The target is arabinose 5-phosphate isomerase KdsD from Alphaproteobacteria.

Target sequence: MIINSIQQLLRGRSLVRVAPDDTVRAACAVFEREDVGAAAVMDGHRLVGILSERDVIRRCICAGRPTAETRVSEVMTADPVTIPLQASLATAQTAMIEGHFRHLPVVTSDGEVVGMLSFRDIPTEYRLMVERYRDYRGAPDAAPA

Starting minibinder sequence: SARQDRTFLAFMDSGQAVHNAISDEAERTGDAEEGERLQRERLDLMFRTLPLMIAAFAEEDRQ

Co-folded model of the target and the binder:
Amino acid sequence: MIINSIQQLLRGRSLVRVAPDDTVRAACAVFEREDVGAAAVMDGHRLVGILSERDVIRRCICAGRPTAETRVSEVMTADPVTIPLQASLATAQTAMIEGHFRHLPVVTSDGEVVGMLSFRDIPTEYRLMVERYRDYRGAPDAAPA
Amino acid sequence: SARQDRTFLAFMDSGQAVHNAISDEAERTGDAEEGERLQRERLDLMFRTLPLMIAAFAEEDRQ
Repeated sequence: MIINSIQQLLRGRSLVRVAPDDTVRAACAVFEREDVGAAAVMDGHRLVGILSERDVIRRCICAGRPTAETRVSEVMTADPVTIPLQASLATAQTAMIEGHFRHLPVVTSDGEVVGMLSFRDIPTEYRLMVERYRDYRGAPDAAPA
Repeated sequence: SARQDRTFLAFMDSGQAVHNAISDEAERTGDAEEGERLQRERLDLMFRTLPLMIAAFAEEDRQ
């Protein structure tokens, strides 16, 4: 089956989440258990951030911070850009490229966080089309038409 | 240009709408093979159209 919607990509998945006061070590255990590269950081029902494996490497490990003593809130990406569940995959990929995000939390019209997209979730054909168009447009601020 | 970006995204959004319509029809009729055939035709058309659209945008930029 060709997957062409955010809803189809999220089918059968639950939101992987961590709390801001969790340790980074506990969050890494969640990544391993759930086989994901990022989690939504939730304070109750409120989305406050994203923690990714990249955040852990760059902001915890490389900074010399012990994972057992560092809190998710200290190294997470706060106030993430989100995308509506009804948005197209091309819109999602464009947002990731333009915003330099590898992950986007997905929200319903009611504001509920229902999942997380990774750039790895985008079907190859959509990625190729967006990349071809982006190649025509060039890098931001690099070359006028 | 901003207009070219909007046109490209509209093209991609239209492709997704057609995909969804084909999938919905295949589920309603139970004809998965016809659904798969139409999805391949949709992708084929999109891949053939994109370079033509980019060429048209490039011609606009030269003017």

All structures and outcomes here come from computation, and none has been measured experimentally.

Trial 1 makes the replacement F8L in the starting binder, which serves as the reference until a variant improves on it. With F8L, the binder is predicted to hold the target less tightly. F8, in the binder's first helix, rests against target V130 and Y133. The variant cannot be placed reliably, but leucine may cover this patch less well than an aromatic ring.

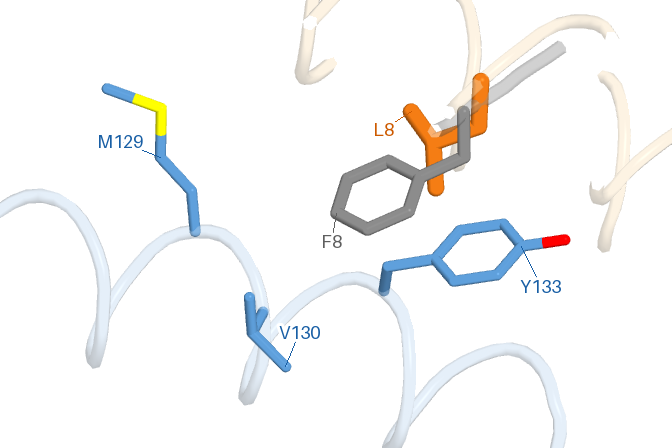
F8L is overlaid on the reference pose, with the old side chain in gray, the new one in orange and target M129, V130 and Y133 in blue. Throughout, dashed lines are the polar contacts of just the one model drawn; only those that persist from model to model count as bonds in the text.

Trial 2 is F8D+I54M, and its status is diminished predicted affinity versus the reference. Binder I54, in the second helix, lies against target R132, Y133 and Y136, so both replacements affect the surroundings of Y133. No dependable complex emerges. Burying a charge at position 8 is a plausible cost, although the two effects cannot be separated.

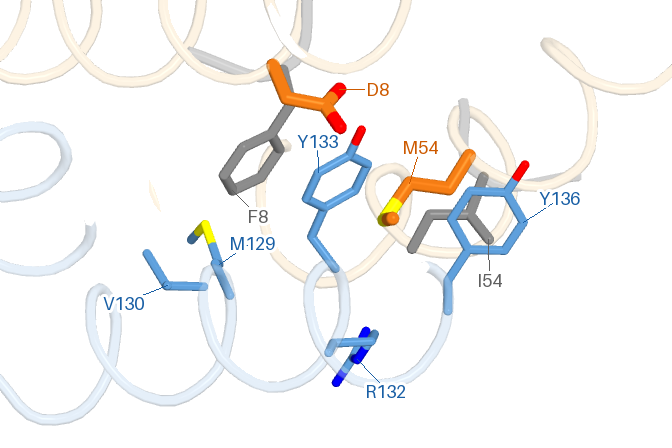
F8D+I54M is overlaid on the reference pose beside target V130, R132, Y133 and Y136.

In trial 3, the binder carrying D61F is computed to bind unfavorably compared with the reference. D61, near the end of the binder's second helix, hydrogen-bonds to target Y136. The variant's placement is uncertain, but a phenylalanine side chain cannot make that bond, which may explain the loss.

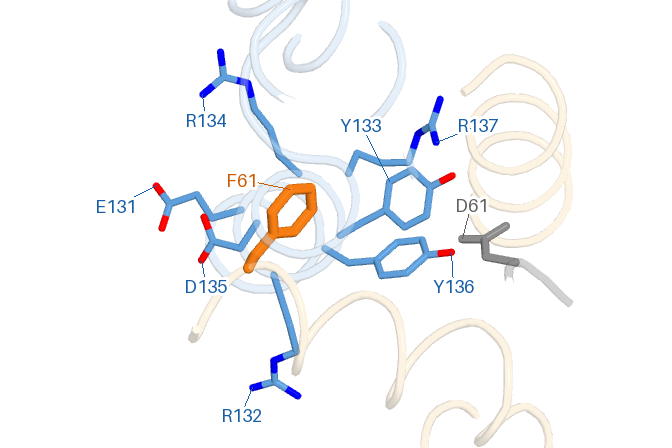
D61F is shown on the reference pose with target residues E131 through R137.

What D5Y does to binding in trial 4 is weaken it, according to the prediction. D5, in the binder's first helix, hydrogen-bonds to target Y133 and forms a salt bridge with R137. There is no trustworthy model of the new contacts, though tyrosine adds bulk and lacks the charge that bridge needs.

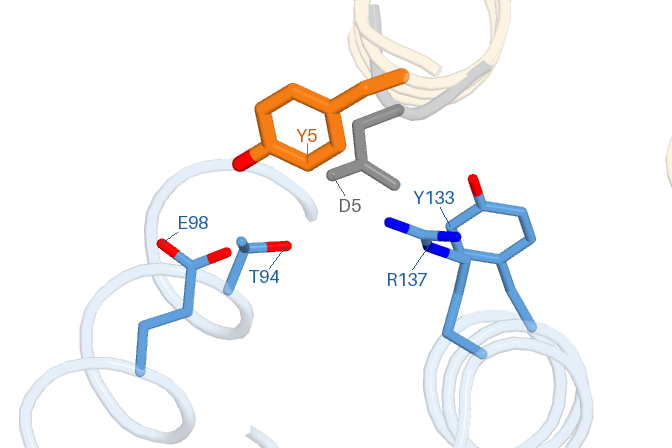
D5Y is overlaid on the reference pose near target T94, E98, Y133 and R137.

Taken as a pair, D5Q+F8Y in trial 5 is predicted to disfavor binding. It removes the charge facing target R137 and adds a hydroxyl to the ring lying on target V130 and Y133. Either could be costly, and the variant yields no reliable structure to tell them apart.

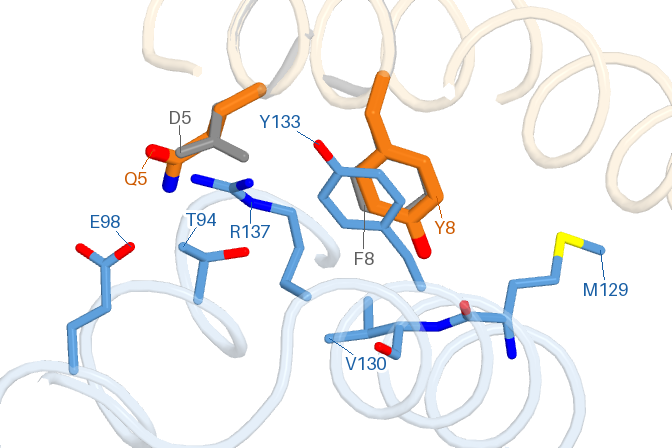
D5Q+F8Y is shown on the reference pose with target V130, Y133 and R137.

In trial 6, D61W probably leaves the binder with weaker modelled binding. Its bound arrangement is unresolved. Both aromatic replacements at this position fare worse, suggesting that target Y136 is better served here by a small hydrogen-bond acceptor than by another ring.

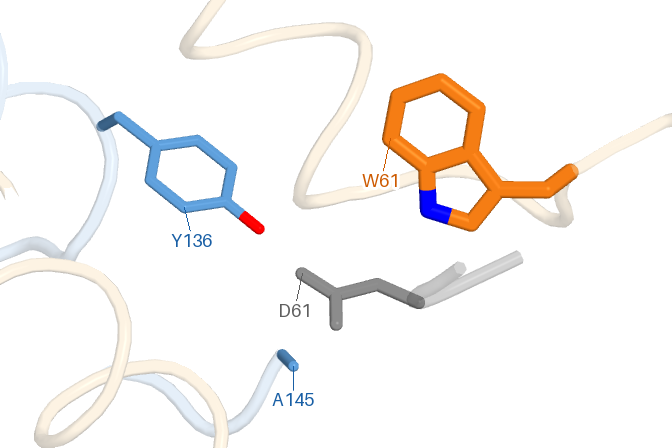
D61W is overlaid on the reference pose with target Y136 and A145.

With D5Q alone, in trial 7, the binder is expected to bind less tightly. Again its position is uncertain. Glutamine can hydrogen-bond but, like tyrosine, cannot form a salt bridge with target R137, so the charge seems to matter. Since D5Q is harmful by itself, trial 5 says little about F8Y.

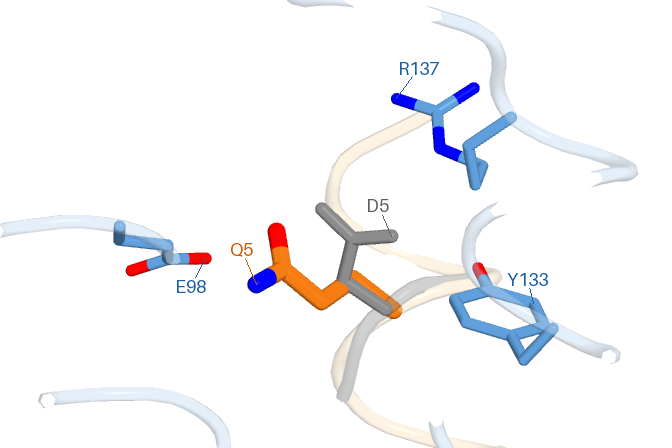
D5Q is shown on the reference pose near target E98, Y133 and R137.

Trial 8 is H19N, and its status is improved predicted affinity over the reference. H19, in the binder's first helix, simply leans on target N4. Asparagine keeps that contact and hydrogen-bonds to both N4 and Y126, so a compact amide seems to suit this polar site. Elsewhere, binder L9 gains contact with target A90, binder N20 meets target N4, and binder Q39 hydrogen-bonds to the backbone of target I2. H19N is carried forward.

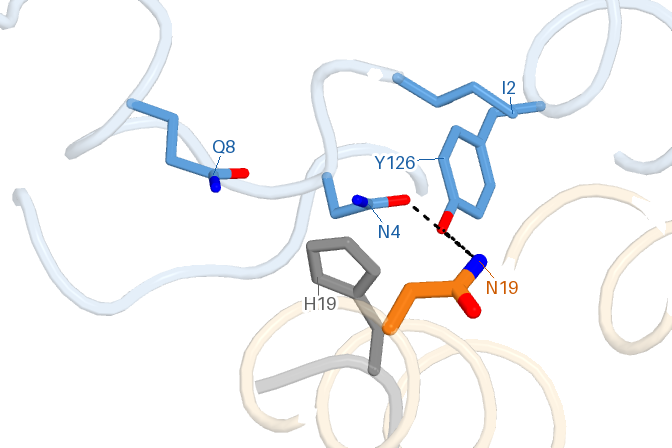
H19N is shown with target I2, N4, Q8 and Y126.

In trial 9, the binder carrying F47S is computed to bind favorably compared with the new reference. F47, in the binder's second helix, lies across target E125, L128 and M129, whereas serine only grazes M129. The contacts do not explain the gain, though a bulky nonpolar ring may fit poorly beside the charged E125. F47S joins H19N in the reference.

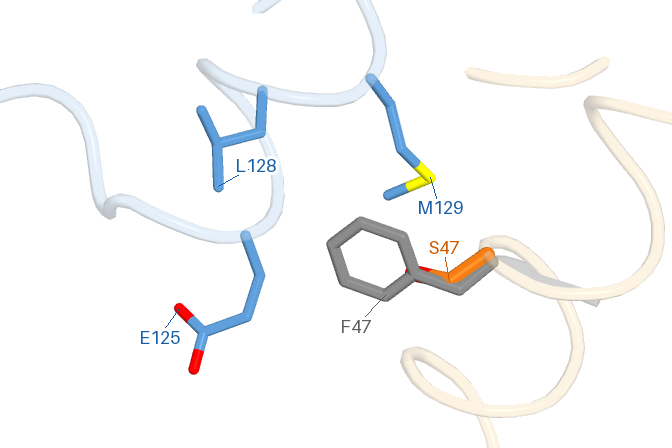
F47S is shown with target E125, L128 and M129.

What E36I does to predicted binding in trial 10 is weaken it. Binder E36, in the second helix, hardly reaches target M1 and I2, while isoleucine settles against M1. The added packing evidently does not pay, perhaps because this peripheral position prefers a polar side chain. E36 stays.

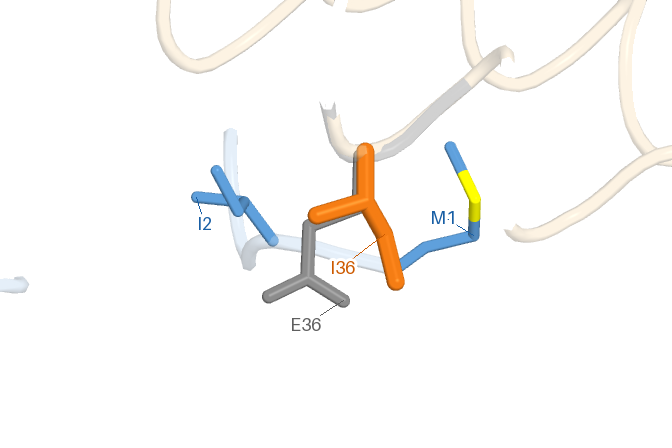
E36I is shown beside target M1 and I2.

Taken together, N19T+Q39K in trial 11 is predicted to disfavor binding. Binder T19 still hydrogen-bonds to target N4 but lacks asparagine's bond to Y126. Binder K39 keeps glutamine's packing against target I2 and bonds to its backbone. Binder E36 gains contacts with target M1 and I2, while binder N20 loses touch with target N4. The missing Y126 bond is a possible cause, but neither replacement is isolated, and neither is kept.

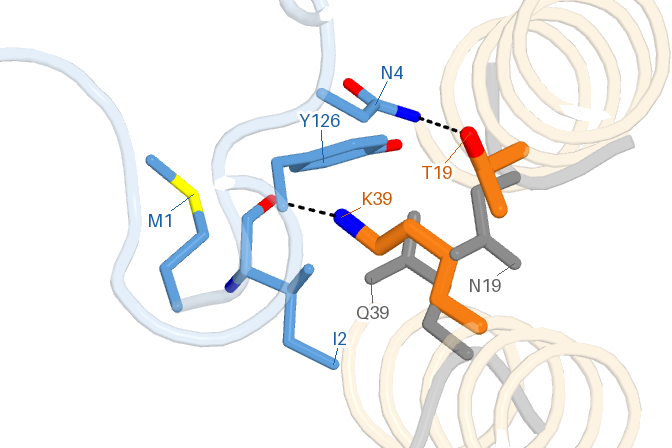
N19T+Q39K is shown with target M1, I2, N4 and Y126.

In trial 12, M12F+L50Q probably leaves the binder with far weaker computed binding. Binder M12 sits among target A90, Y126 and M129, and binder L50 meets target M129 and R132 from the other helix. The variant has no credible docked structure. A rigid ring may not fit where flexible methionine does, and glutamine would make the cover over M129 more polar.

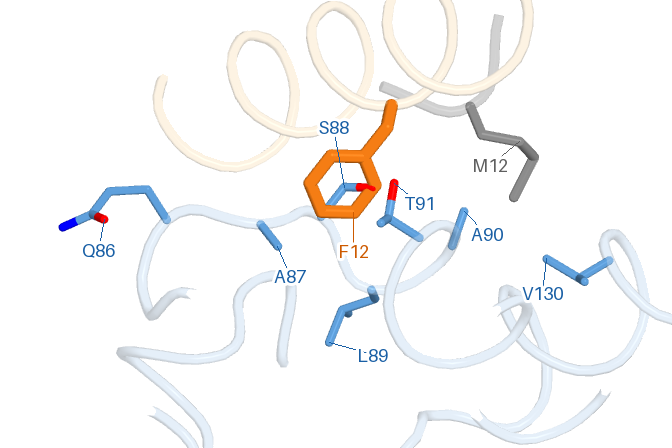
M12F is overlaid on the reference pose near target S88, L89, A90, T91 and V130.

With M12F+N20L, in trial 13, the binder is predicted to bind far less tightly. Besides the change at position 12, leucine replaces the binder asparagine touching target N4, and the new contacts cannot be established. Two large losses sharing M12F point toward the phenylalanine, although it is not tested alone. The reference is unchanged.

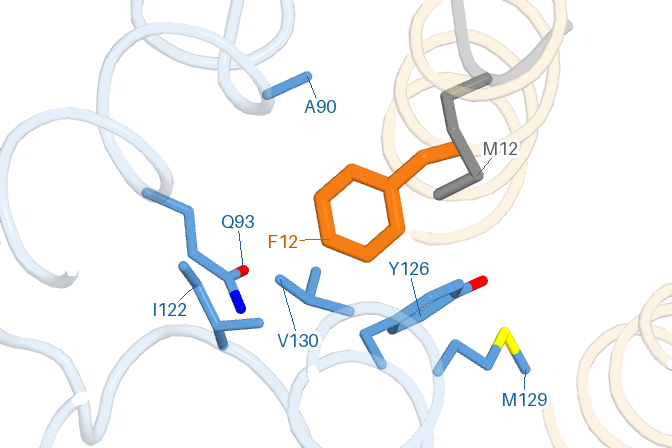
M12F is shown with target A90, Q93, I122, Y126, M129 and V130.

Trial 14 is N20Q+I54Y, and its status is diminished predicted affinity. Binder Q20 shifts from target N4 to hydrogen-bond with S5 and touch Q8. Binder Y54 keeps its contacts with target Y133 and Y136 and adds backbone-mediated hydrogen bonds, but leaves R132. Meanwhile, binder Q4 loses its bonds to those same tyrosines, and binder N19 loses its bond to target N4. The new bonds seem not to repay the displaced ones, and the pair is dropped.

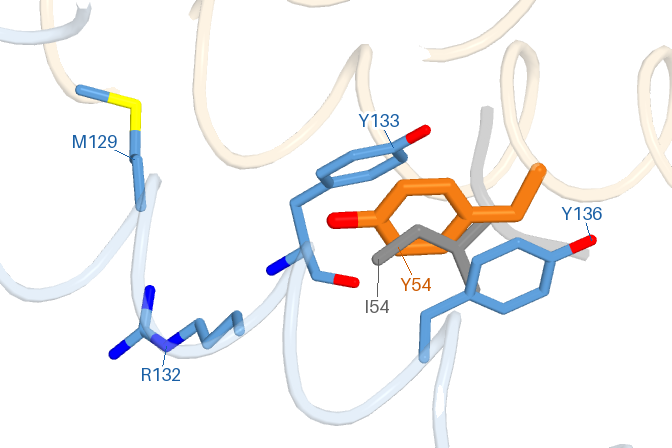
I54Y is shown with target M129, R132, Y133 and Y136.

In trial 15, the binder carrying L9M is computed to bind comparably to the reference. In the first helix, methionine keeps leucine's contact with target A90 and extends to T91, while binder E36 picks up target M1. These additions bring no clear advantage, so L9 stays.

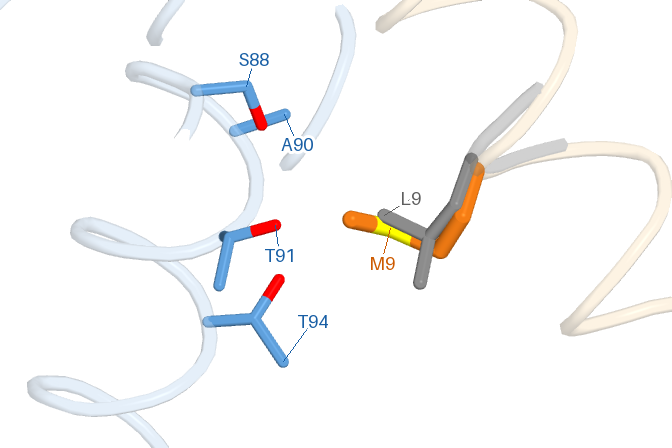
L9M is shown with target S88, A90, T91 and T94.

What N20V+P51D does to predicted binding in trial 16 is strengthen it. Binder V20 rests on target N4, as asparagine does in the reference. In the second helix, P51 has no consistent target contact, whereas D51 forms a salt bridge with target R132, and binder S47 now hydrogen-bonds to that arginine too. This network is a likely source of the gain, and removing proline may also steady the helix, but valine's share is unknown. Both replacements are kept.

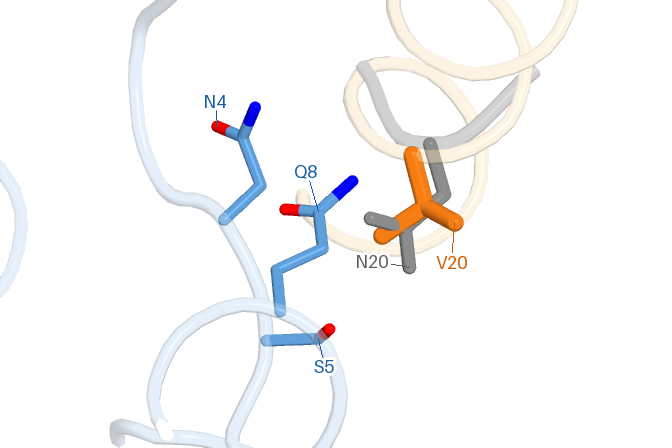
N20V is shown with target N4, S5 and Q8.

The best design overall carries H19N+N20V+F47S+P51D and is predicted to bind far better than the starting design.

Final sequence: SARQDRTFLAFMDSGQAVNVAISDEAERTGDAEEGERLQRERLDLMSRTLDLMIAAFAEEDRQ

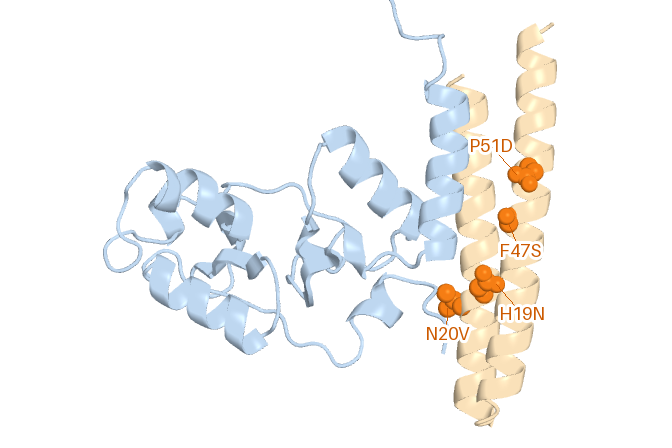
The final complex has the target in pale blue and the binder in pale orange, with side chains that differ from the start as orange spheres.

The predictions favor a binder that keeps a nonpolar core: F8 against target V130 and Y133, M12, M46 and L50 around target M129, and I54 and F57 against target Y133 and Y136. Binder M46 and F57 are untested, so their case rests on modelled contacts. Either leucine or methionine serves at position 9, beside target A90.

Around that core, the predictions favor short polar side chains with specific partners. Binder aspartates at 5, 51 and 61 face target R137, R132 and Y136, respectively. Asparagine suits position 19, by target N4 and Y126, serine suits 47, and valine is accommodated at 20. The changes to avoid are removing the charge at 5, leucine at 8, aromatic rings at 61 and probably at 12, and isoleucine at 36. Extra contact is not in itself a predicted gain on this target, particularly when it comes at the expense of existing hydrogen bonds.